# Shaping a minibinder against a CAP domain protein

The starting design is a 93-residue minibinder that lays its third strand alongside a strand of its target, a CAP domain-containing protein from Streptomycetaceae. Every structure and every change in binding here is predicted, not measured.

Target: MAPKASAAPASGAVAEVLALVNQERAAVGCPALTLNAKLTAAAQSHSQDMAAHADMSHTGSDGSDPGQRITRAGYTWSTYGENVAYGYSSPAAVMEGWMNSPGHKRNILDCSFKEIGIGYAQPNHYWTQDFGAAR

Starting binder: MSKKYILRFSADEEGELQIIVRDLDDENNPIGDDVTGILFPGVKSERLLKRFKGDLEFDSVDEMFDFIYEILEEYDIPYDFEILERLKKKMKQ

Folding the sequences together gives this model.
Amino acid sequence: MAPKASAAPASGAVAEVLALVNQERAAVGCPALTLNAKLTAAAQSHSQDMAAHADMSHTGSDGSDPGQRITRAGYTWSTYGENVAYGYSSPAAVMEGWMNSPGHKRNILDCSFKEIGIGYAQPNHYWTQDFGAAR
Amino acid sequence: MSKKYILRFSADEEGELQIIVRDLDDENNPIGDDVTGILFPGVKSERLLKRFKGDLEFDSVDEMFDFIYEILEEYDIPYDFEILERLKKKMKQ
């Protein structure tokens, strides 16, 4: 059973963000997203990269874009979306931030996505959502 | 006053063409920009990627998508019109 290393706070935060995302999607009639391990690995690695460099960006420190990172994690996508944030200390706070941003809200409420990966890293609370629709 | 939309042509790790689109937000916003990518499976076009390096800016979603369609047609790239129109509609709300 489960591996651990400071995973417990990240696991709880990931589950809470997922629940909040699916609550918002249900309100508009979108199907619920399924947490995907490959998308989550990509999202977690990106959150760690941003935290390590104190740099919130969709471009990784190695120059990668989100599609390249998701492909490296083994997810075979046709479309993706990515939301990032830093400085929000709880799932509720970051979800409120994303839902008050029209572009990020559009990603969350895009009914065509089927799967999601969620990452969270310290210091300074770096969050990543990677949405996907598989091929 | 003017919202900007960013388009980038890129390749995935296997060299297949993708487009990446963004709405720009304010600098120093801890919530950042949103990003969406669409893959064109099986399509590899080094000529297109060499011509269009970096970010292209547009003043409207309509202008950006007119450009996307023009380039896809120019390079004879097959695409799914419904997927692109869904993204266009999403970005226009």

Binder Val35, Gly37 and Leu39 pair through their backbones with target Glu82, Tyr80 and Ser78. Just before this strand, a binder loop rests against target Tyr86, Tyr88 and His104. Binder Glu13, Glu16 and Asp23 form salt bridges with target Arg72, Arg135 and Arg106, respectively. Each variant is compared with the reference, the best design so far.

## 1. Position 38

Should lysine in place of Ile38 be considered a gain-of-binding mutation?

Prediction: No, it loses a great deal of binding. Ile38 only grazes target Trp77, Ser78 and Thr79, yet the lysine variant finds no reliable pose. Isoleucine favors strands and may hold this one in shape for pairing.

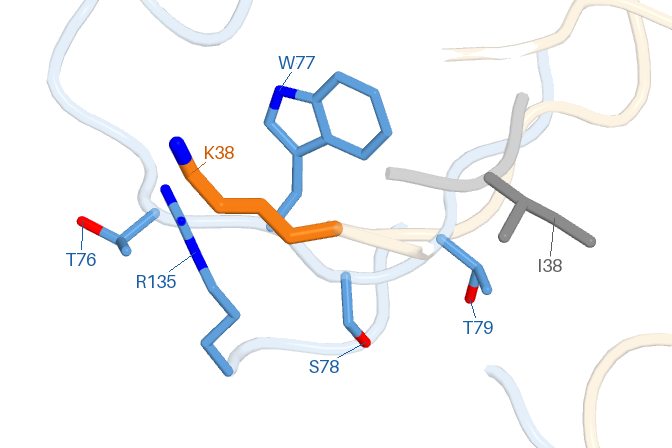
Lysine in place of Ile38, overlaid on the earlier pose near target Trp77, Ser78 and Thr79, with the old side chain gray, the new one orange and target residues blue. Dashes in these pictures mark polar contacts in a single prediction; the text follows the consensus of the predictions, so the two can differ.

## 2. Positions 31 and 35

With leucine in place of Ile31 and serine in place of Val35, does the variant bind more tightly than the reference?

Prediction: Yes, it binds more tightly and becomes the reference. Leu31 keeps isoleucine's packing against target Tyr88, Gly97 and Trp98, and meets His104 through a backbone hydrogen bond instead of packing. Ser35 hydrogen-bonds to target Tyr80, where valine packed, but gives up a backbone bond to Asn107. A small polar side chain may suit this spot, though neither mutation is tested alone.

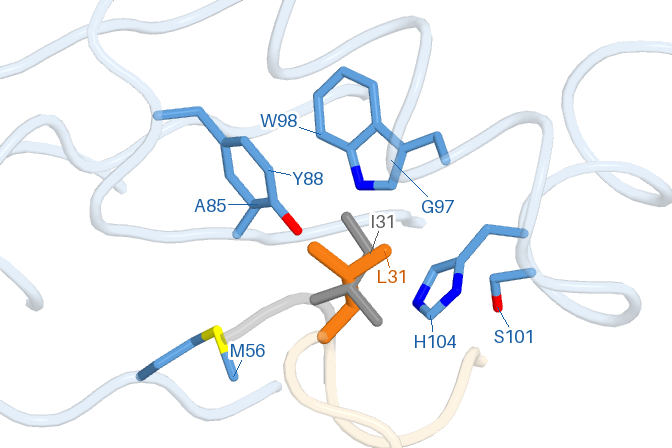
Leucine in place of Ile31, beside target Tyr88, Gly97, Trp98 and His104.

## 3. Position 27

Could proline in place of Glu27 weaken the interaction?

Prediction: Unlikely; it should stay similar. Neither residue makes lasting contact with the target, and the loop apparently accepts the rigid ring. Glu27 stays.

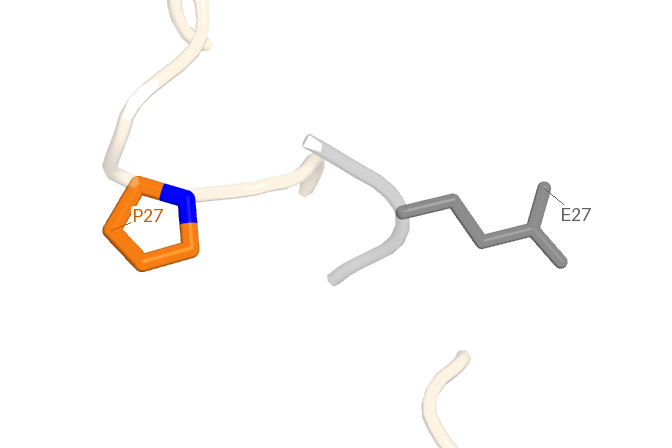
Proline in place of Glu27, with the old binder overlaid on the new pose and no target residue close enough to draw.

## 4. Position 30

Does lysine in place of Pro30 retain, exceed or fall short of the reference's binding?

Prediction: It exceeds it, and is carried forward. In the reference, Pro30 merely brushes target Met56 and Tyr88. Lys30 packs against target Tyr86, Gly87 and Tyr88 and forms a backbone hydrogen bond with Tyr86. Binder Asn28 and Gly32 gain bonds to target Tyr88 and Val84, while two backbone bonds to target His104 disappear. Removing proline's constraint probably lets the loop settle more closely.

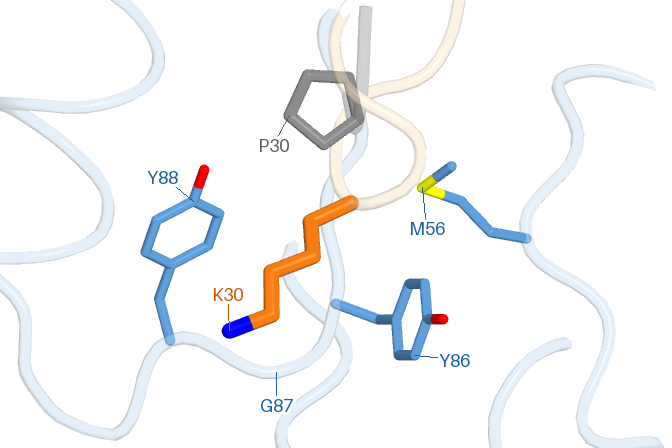
Lysine in place of Pro30, beside target Tyr86, Gly87 and Tyr88.

## 5. Position 33

Does glutamate in place of Asp33 count as a gain-of-binding mutation?

Prediction: No, it loses binding heavily, so Asp33 stays. Both residues carry the same charge and make the same backbone hydrogen bond to target His58. The contacts leave this loss unexplained.

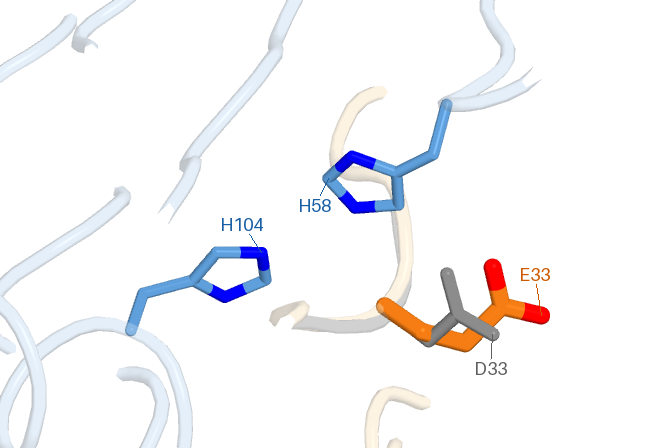
Glutamate in place of Asp33, near target His58 and His104.

## 6. Position 35

Does the variant with proline in place of Ser35 hold the target more tightly?

Prediction: No; binding is weaker, and serine stays. Proline still packs against target His58 and pairs with Glu82, but has no hydroxyl to offer Tyr80. Binder Thr36 also loses its bond to target Asn107, although Asp33 regains one to target His104. The missing hydroxyl and a constrained strand may both contribute.

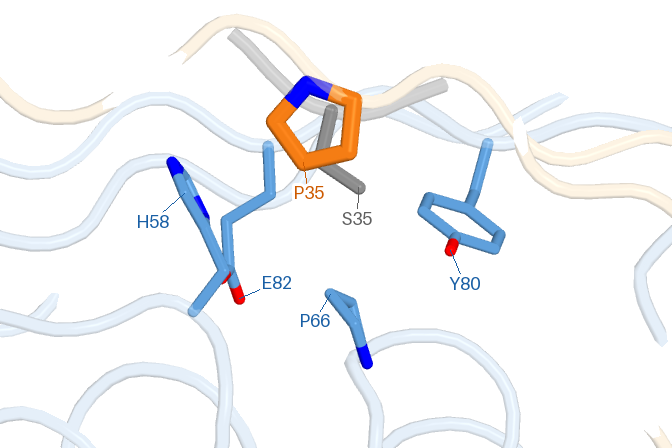
Proline in place of Ser35, among target His58, Tyr80 and Glu82.

## 7. Positions 86 and 93

Could tyrosine in place of both Arg86 and Gln93 weaken the interaction?

Prediction: Unlikely; it should stay similar. On the binder's third helix, Arg86 packs against target Ser112, whereas tyrosine packs against and hydrogen-bonds to Asp110. This looks like an even exchange. Position 93 has no persistent contact either way, and neither mutation is kept.

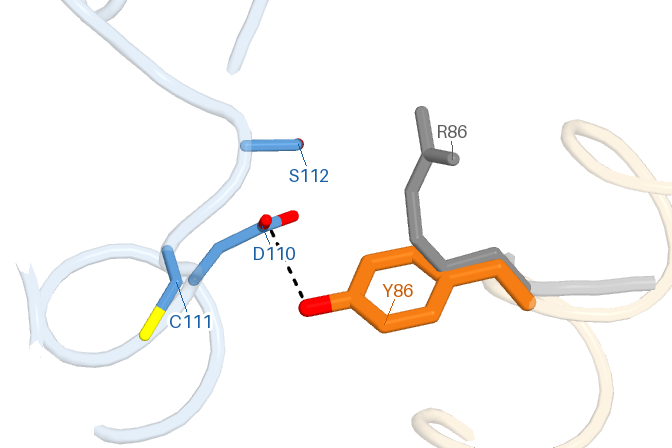
Tyrosine in place of Arg86, near target Asp110 and Ser112.

## 8. Position 13

Does lysine in place of Glu13 match, surpass or fall short of the reference?

Prediction: It falls far short. Glu13 packs against target Gln68, Thr71 and Arg72, forming a salt bridge with the arginine. Lysine keeps none of this, probably because the two positive charges repel. Glutamate stays.

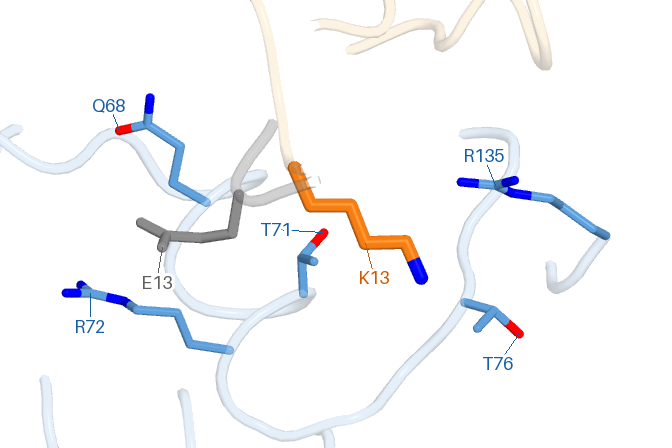
Lysine in place of Glu13, near target Gln68, Thr71 and Arg72.

## 9. Position 86

Should serine in place of Arg86 be considered a gain-of-binding mutation?

Prediction: No, it loses binding and is dropped. Arginine reaches target Ser112, but serine seems too short to touch the target steadily. The backbone bond between binder Gly32 and target Val84 also goes, though it vanishes in the neutral tyrosine variant too.

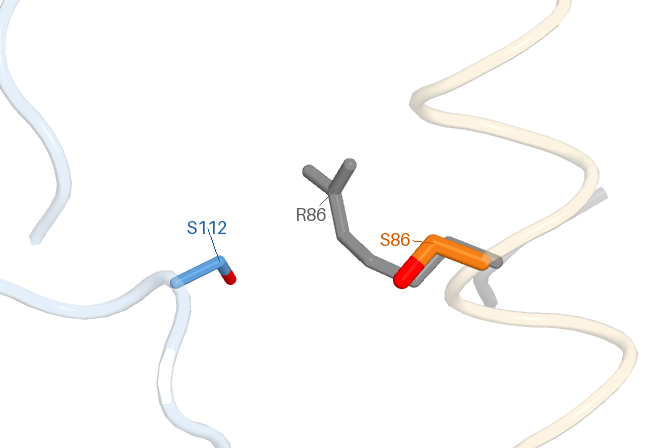
Serine in place of Arg86, near target Ser112.

## 10. Positions 36 and 37

With leucine in place of Thr36 and isoleucine in place of Gly37, is binding tighter?

Prediction: No; it is far weaker, and no dependable pose emerges. In the reference, which stands, Thr36 hydrogen-bonds to target Asn107 and Gly37 pairs with target Tyr80. A branched side chain replacing glycine may crowd the paired strands, but the two mutations are not separated.

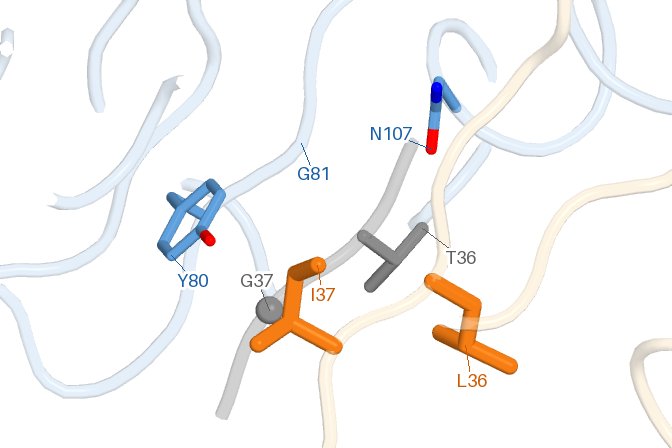
Leucine in place of Thr36 and isoleucine in place of Gly37, near target Tyr80, Gly81 and Asn107.

## 11. Positions 34 and 36

Could serine in place of Asp34, with lysine in place of Thr36, weaken the interaction?

Prediction: Unlikely; it should stay similar. Ser34 still packs against target Gly103 and His104 but lacks aspartate's salt bridge to Arg106. Lys36 keeps the bond to target Asn107 and adds a salt bridge to Asp110. The changes may cancel, and the pair is not adopted.

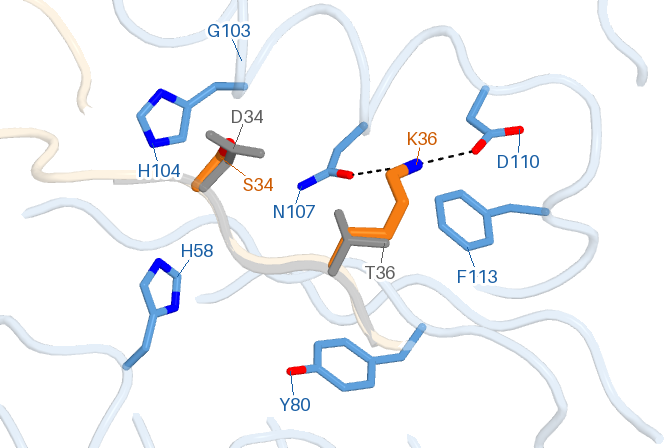
Serine in place of Asp34 and lysine in place of Thr36, near target Gly103, His104, Asn107 and Asp110.

## 12. Position 18

Does lysine in place of Gln18 retain, exceed or fall short of the reference's binding?

Prediction: It falls well short, by a large margin. Both residues, on the binder's second strand, pack against target Trp77, and lysine turns a hydrogen bond to Asp65 into a salt bridge. However, binder Ala11 and Glu13 lose contact with target Gln68, and Thr36 with target Asn107. A charge may be costly to accommodate here, so glutamine stays.

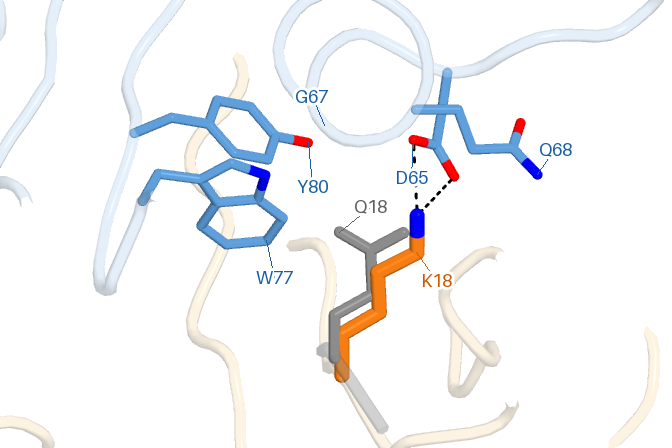
Lysine in place of Gln18, near target Asp65, Gln68 and Trp77.

## 13. Position 86

Is histidine in place of Arg86 a gain-of-binding mutation?

Prediction: Yes, it gains binding and becomes the reference. Histidine packs against and hydrogen-bonds to both target Asp110 and Ser112. Arginine engages only Ser112, tyrosine only Asp110, and serine neither. A compact ring that can donate and accept hydrogen bonds seems well matched to this pair.

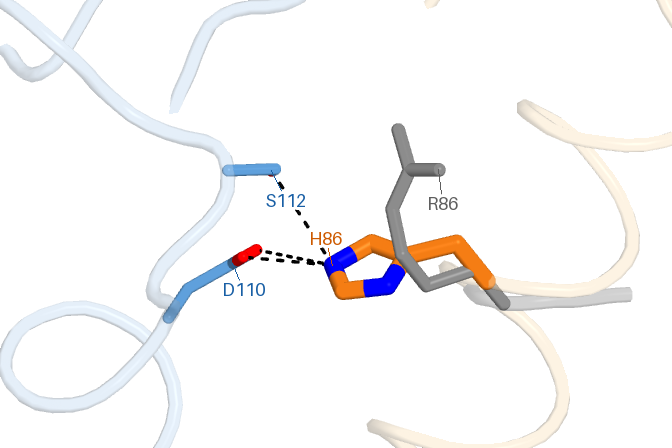
Histidine in place of Arg86, beside target Asp110 and Ser112.

## 14. Positions 14 and 41

With leucine in place of Glu14 and asparagine in place of Pro41, does the variant bind more tightly?

Prediction: No, binding is essentially unchanged. Leucine packs against target Thr71 as glutamate does, while asparagine gives up proline's contact with target Arg135. These loop positions appear tolerant, and neither mutation is kept.

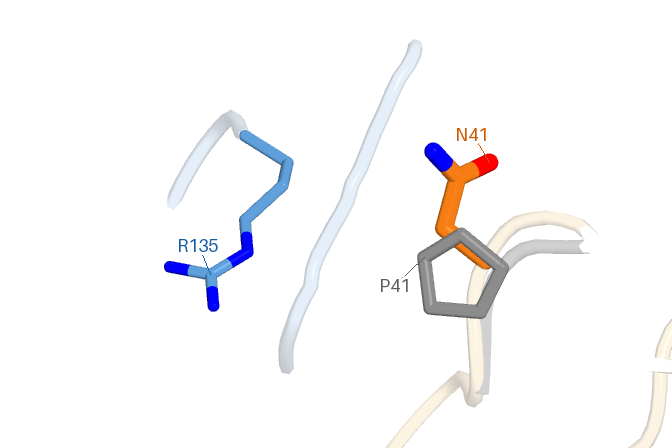
Asparagine in place of Pro41, near target Arg135.

## 15. Positions 29 and 34

Could aspartate in place of Asn29, with serine in place of Asp34, weaken the interaction?

Prediction: Unlikely; it should strengthen it, and both are carried forward. Position 29 still only skims target Met56 and Tyr86, and position 34 still packs against target Gly103 and His104. Binder Ser35 gains a backbone bond to target Asn107, but it also does so in the neutral variant 11. The contacts do not settle why this pair helps or which mutation matters.

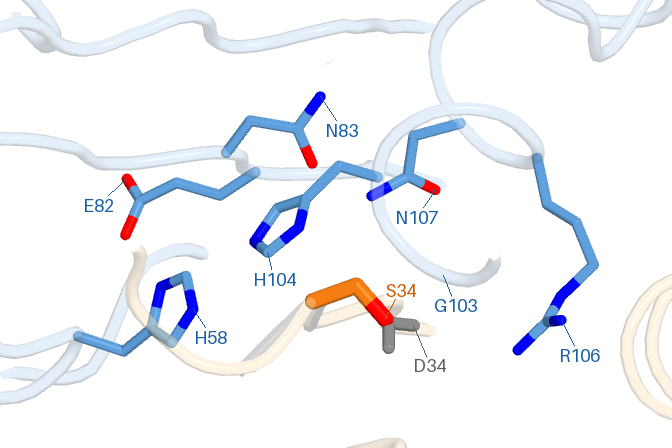
Serine in place of Asp34, near target Gly103, His104, Arg106 and Asn107.

## 16. Position 36

Does valine in place of Thr36 keep, exceed or fall short of the reference's binding?

Prediction: It keeps it, and threonine stays. Valine has a similar shape but no hydroxyl, so the hydrogen bond to target Asn107 gives way to glancing contact with Tyr80, Gly81 and Asn107. That bond seems dispensable, which points tentatively to position 37 as the trouble in variant 10.

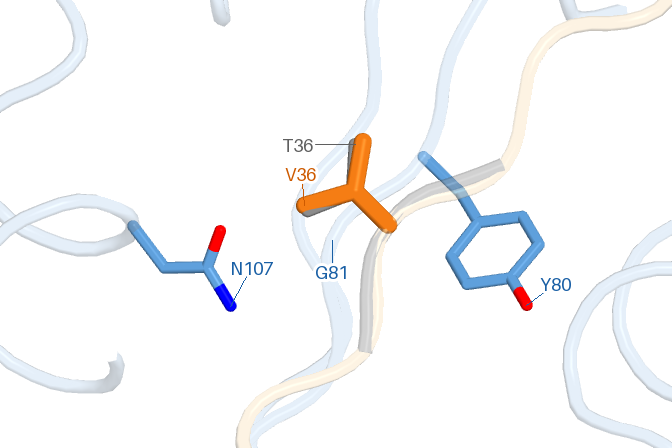
Valine in place of Thr36, near target Tyr80, Gly81 and Asn107.

## 17. Position 39

Should phenylalanine in place of Leu39 be considered a gain-of-binding mutation?

Prediction: No, the change is neutral, and leucine stays. Both pack against target Trp77 and pair with Ser78. The ring adds packing against target Ser78 and Arg135, perhaps offset as binder Asp12 and Glu13 lose contact with target Thr71 and Gln68, respectively.

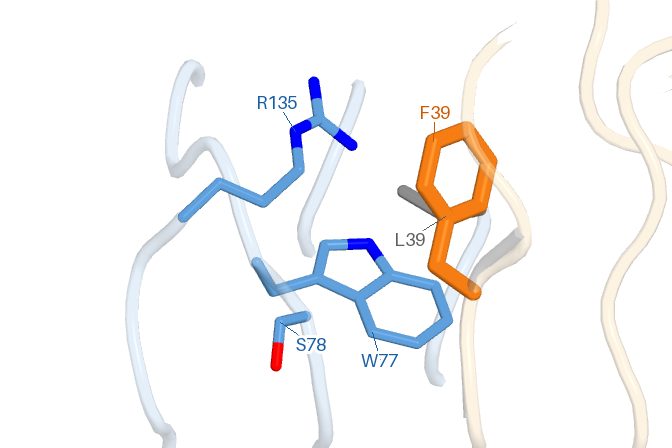
Phenylalanine in place of Leu39, beside target Trp77, Ser78 and Arg135.

## The final design

The best design is variant 15, which differs from the start at Asp29, Lys30, Leu31, Ser34, Ser35 and His86. It is predicted to bind far better than the start, with a confidently modelled interface.

Final binder: MSKKYILRFSADEEGELQIIVRDLDDENDKLGDSSTGILFPGVKSERLLKRFKGDLEFDSVDEMFDFIYEILEEYDIPYDFEILEHLKKKMKQ

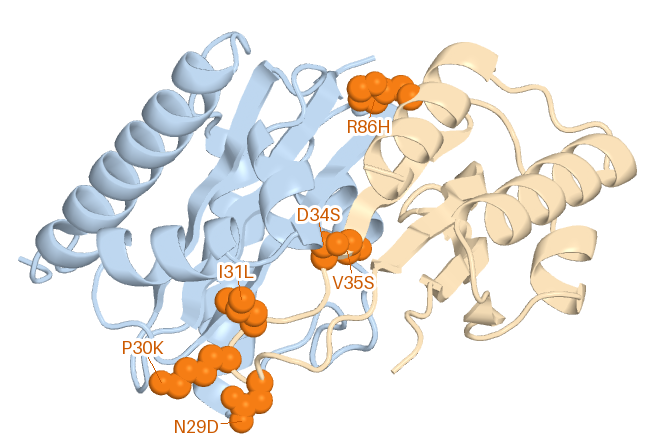
The final complex, with the target pale blue, the binder pale orange and side chains that differ from the start as orange spheres.

## What does this target want?

The predictions favor a binder strand that pairs with target Ser78, Tyr80 and Glu82. Along it, they favor a small hydroxyl side chain at binder position 35, glycine at 37, isoleucine at 38 and a large hydrophobic residue at 39. In the preceding loop, they favor lysine over proline at 30, a hydrophobic residue at 31 against target Tyr88, and aspartate at 33. Elsewhere, they favor an acid at 13 facing target Arg72, neutral glutamine at 18 facing Asp65, and histidine at 86 spanning Asp110 and Ser112.

Binder positions 14, 27, 36, 41 and 93 appear more forgiving. The predictions argue against lysine at 13, 18 or 38, glutamate at 33, proline at 35, serine at 86, and added bulk at 36 and 37 together.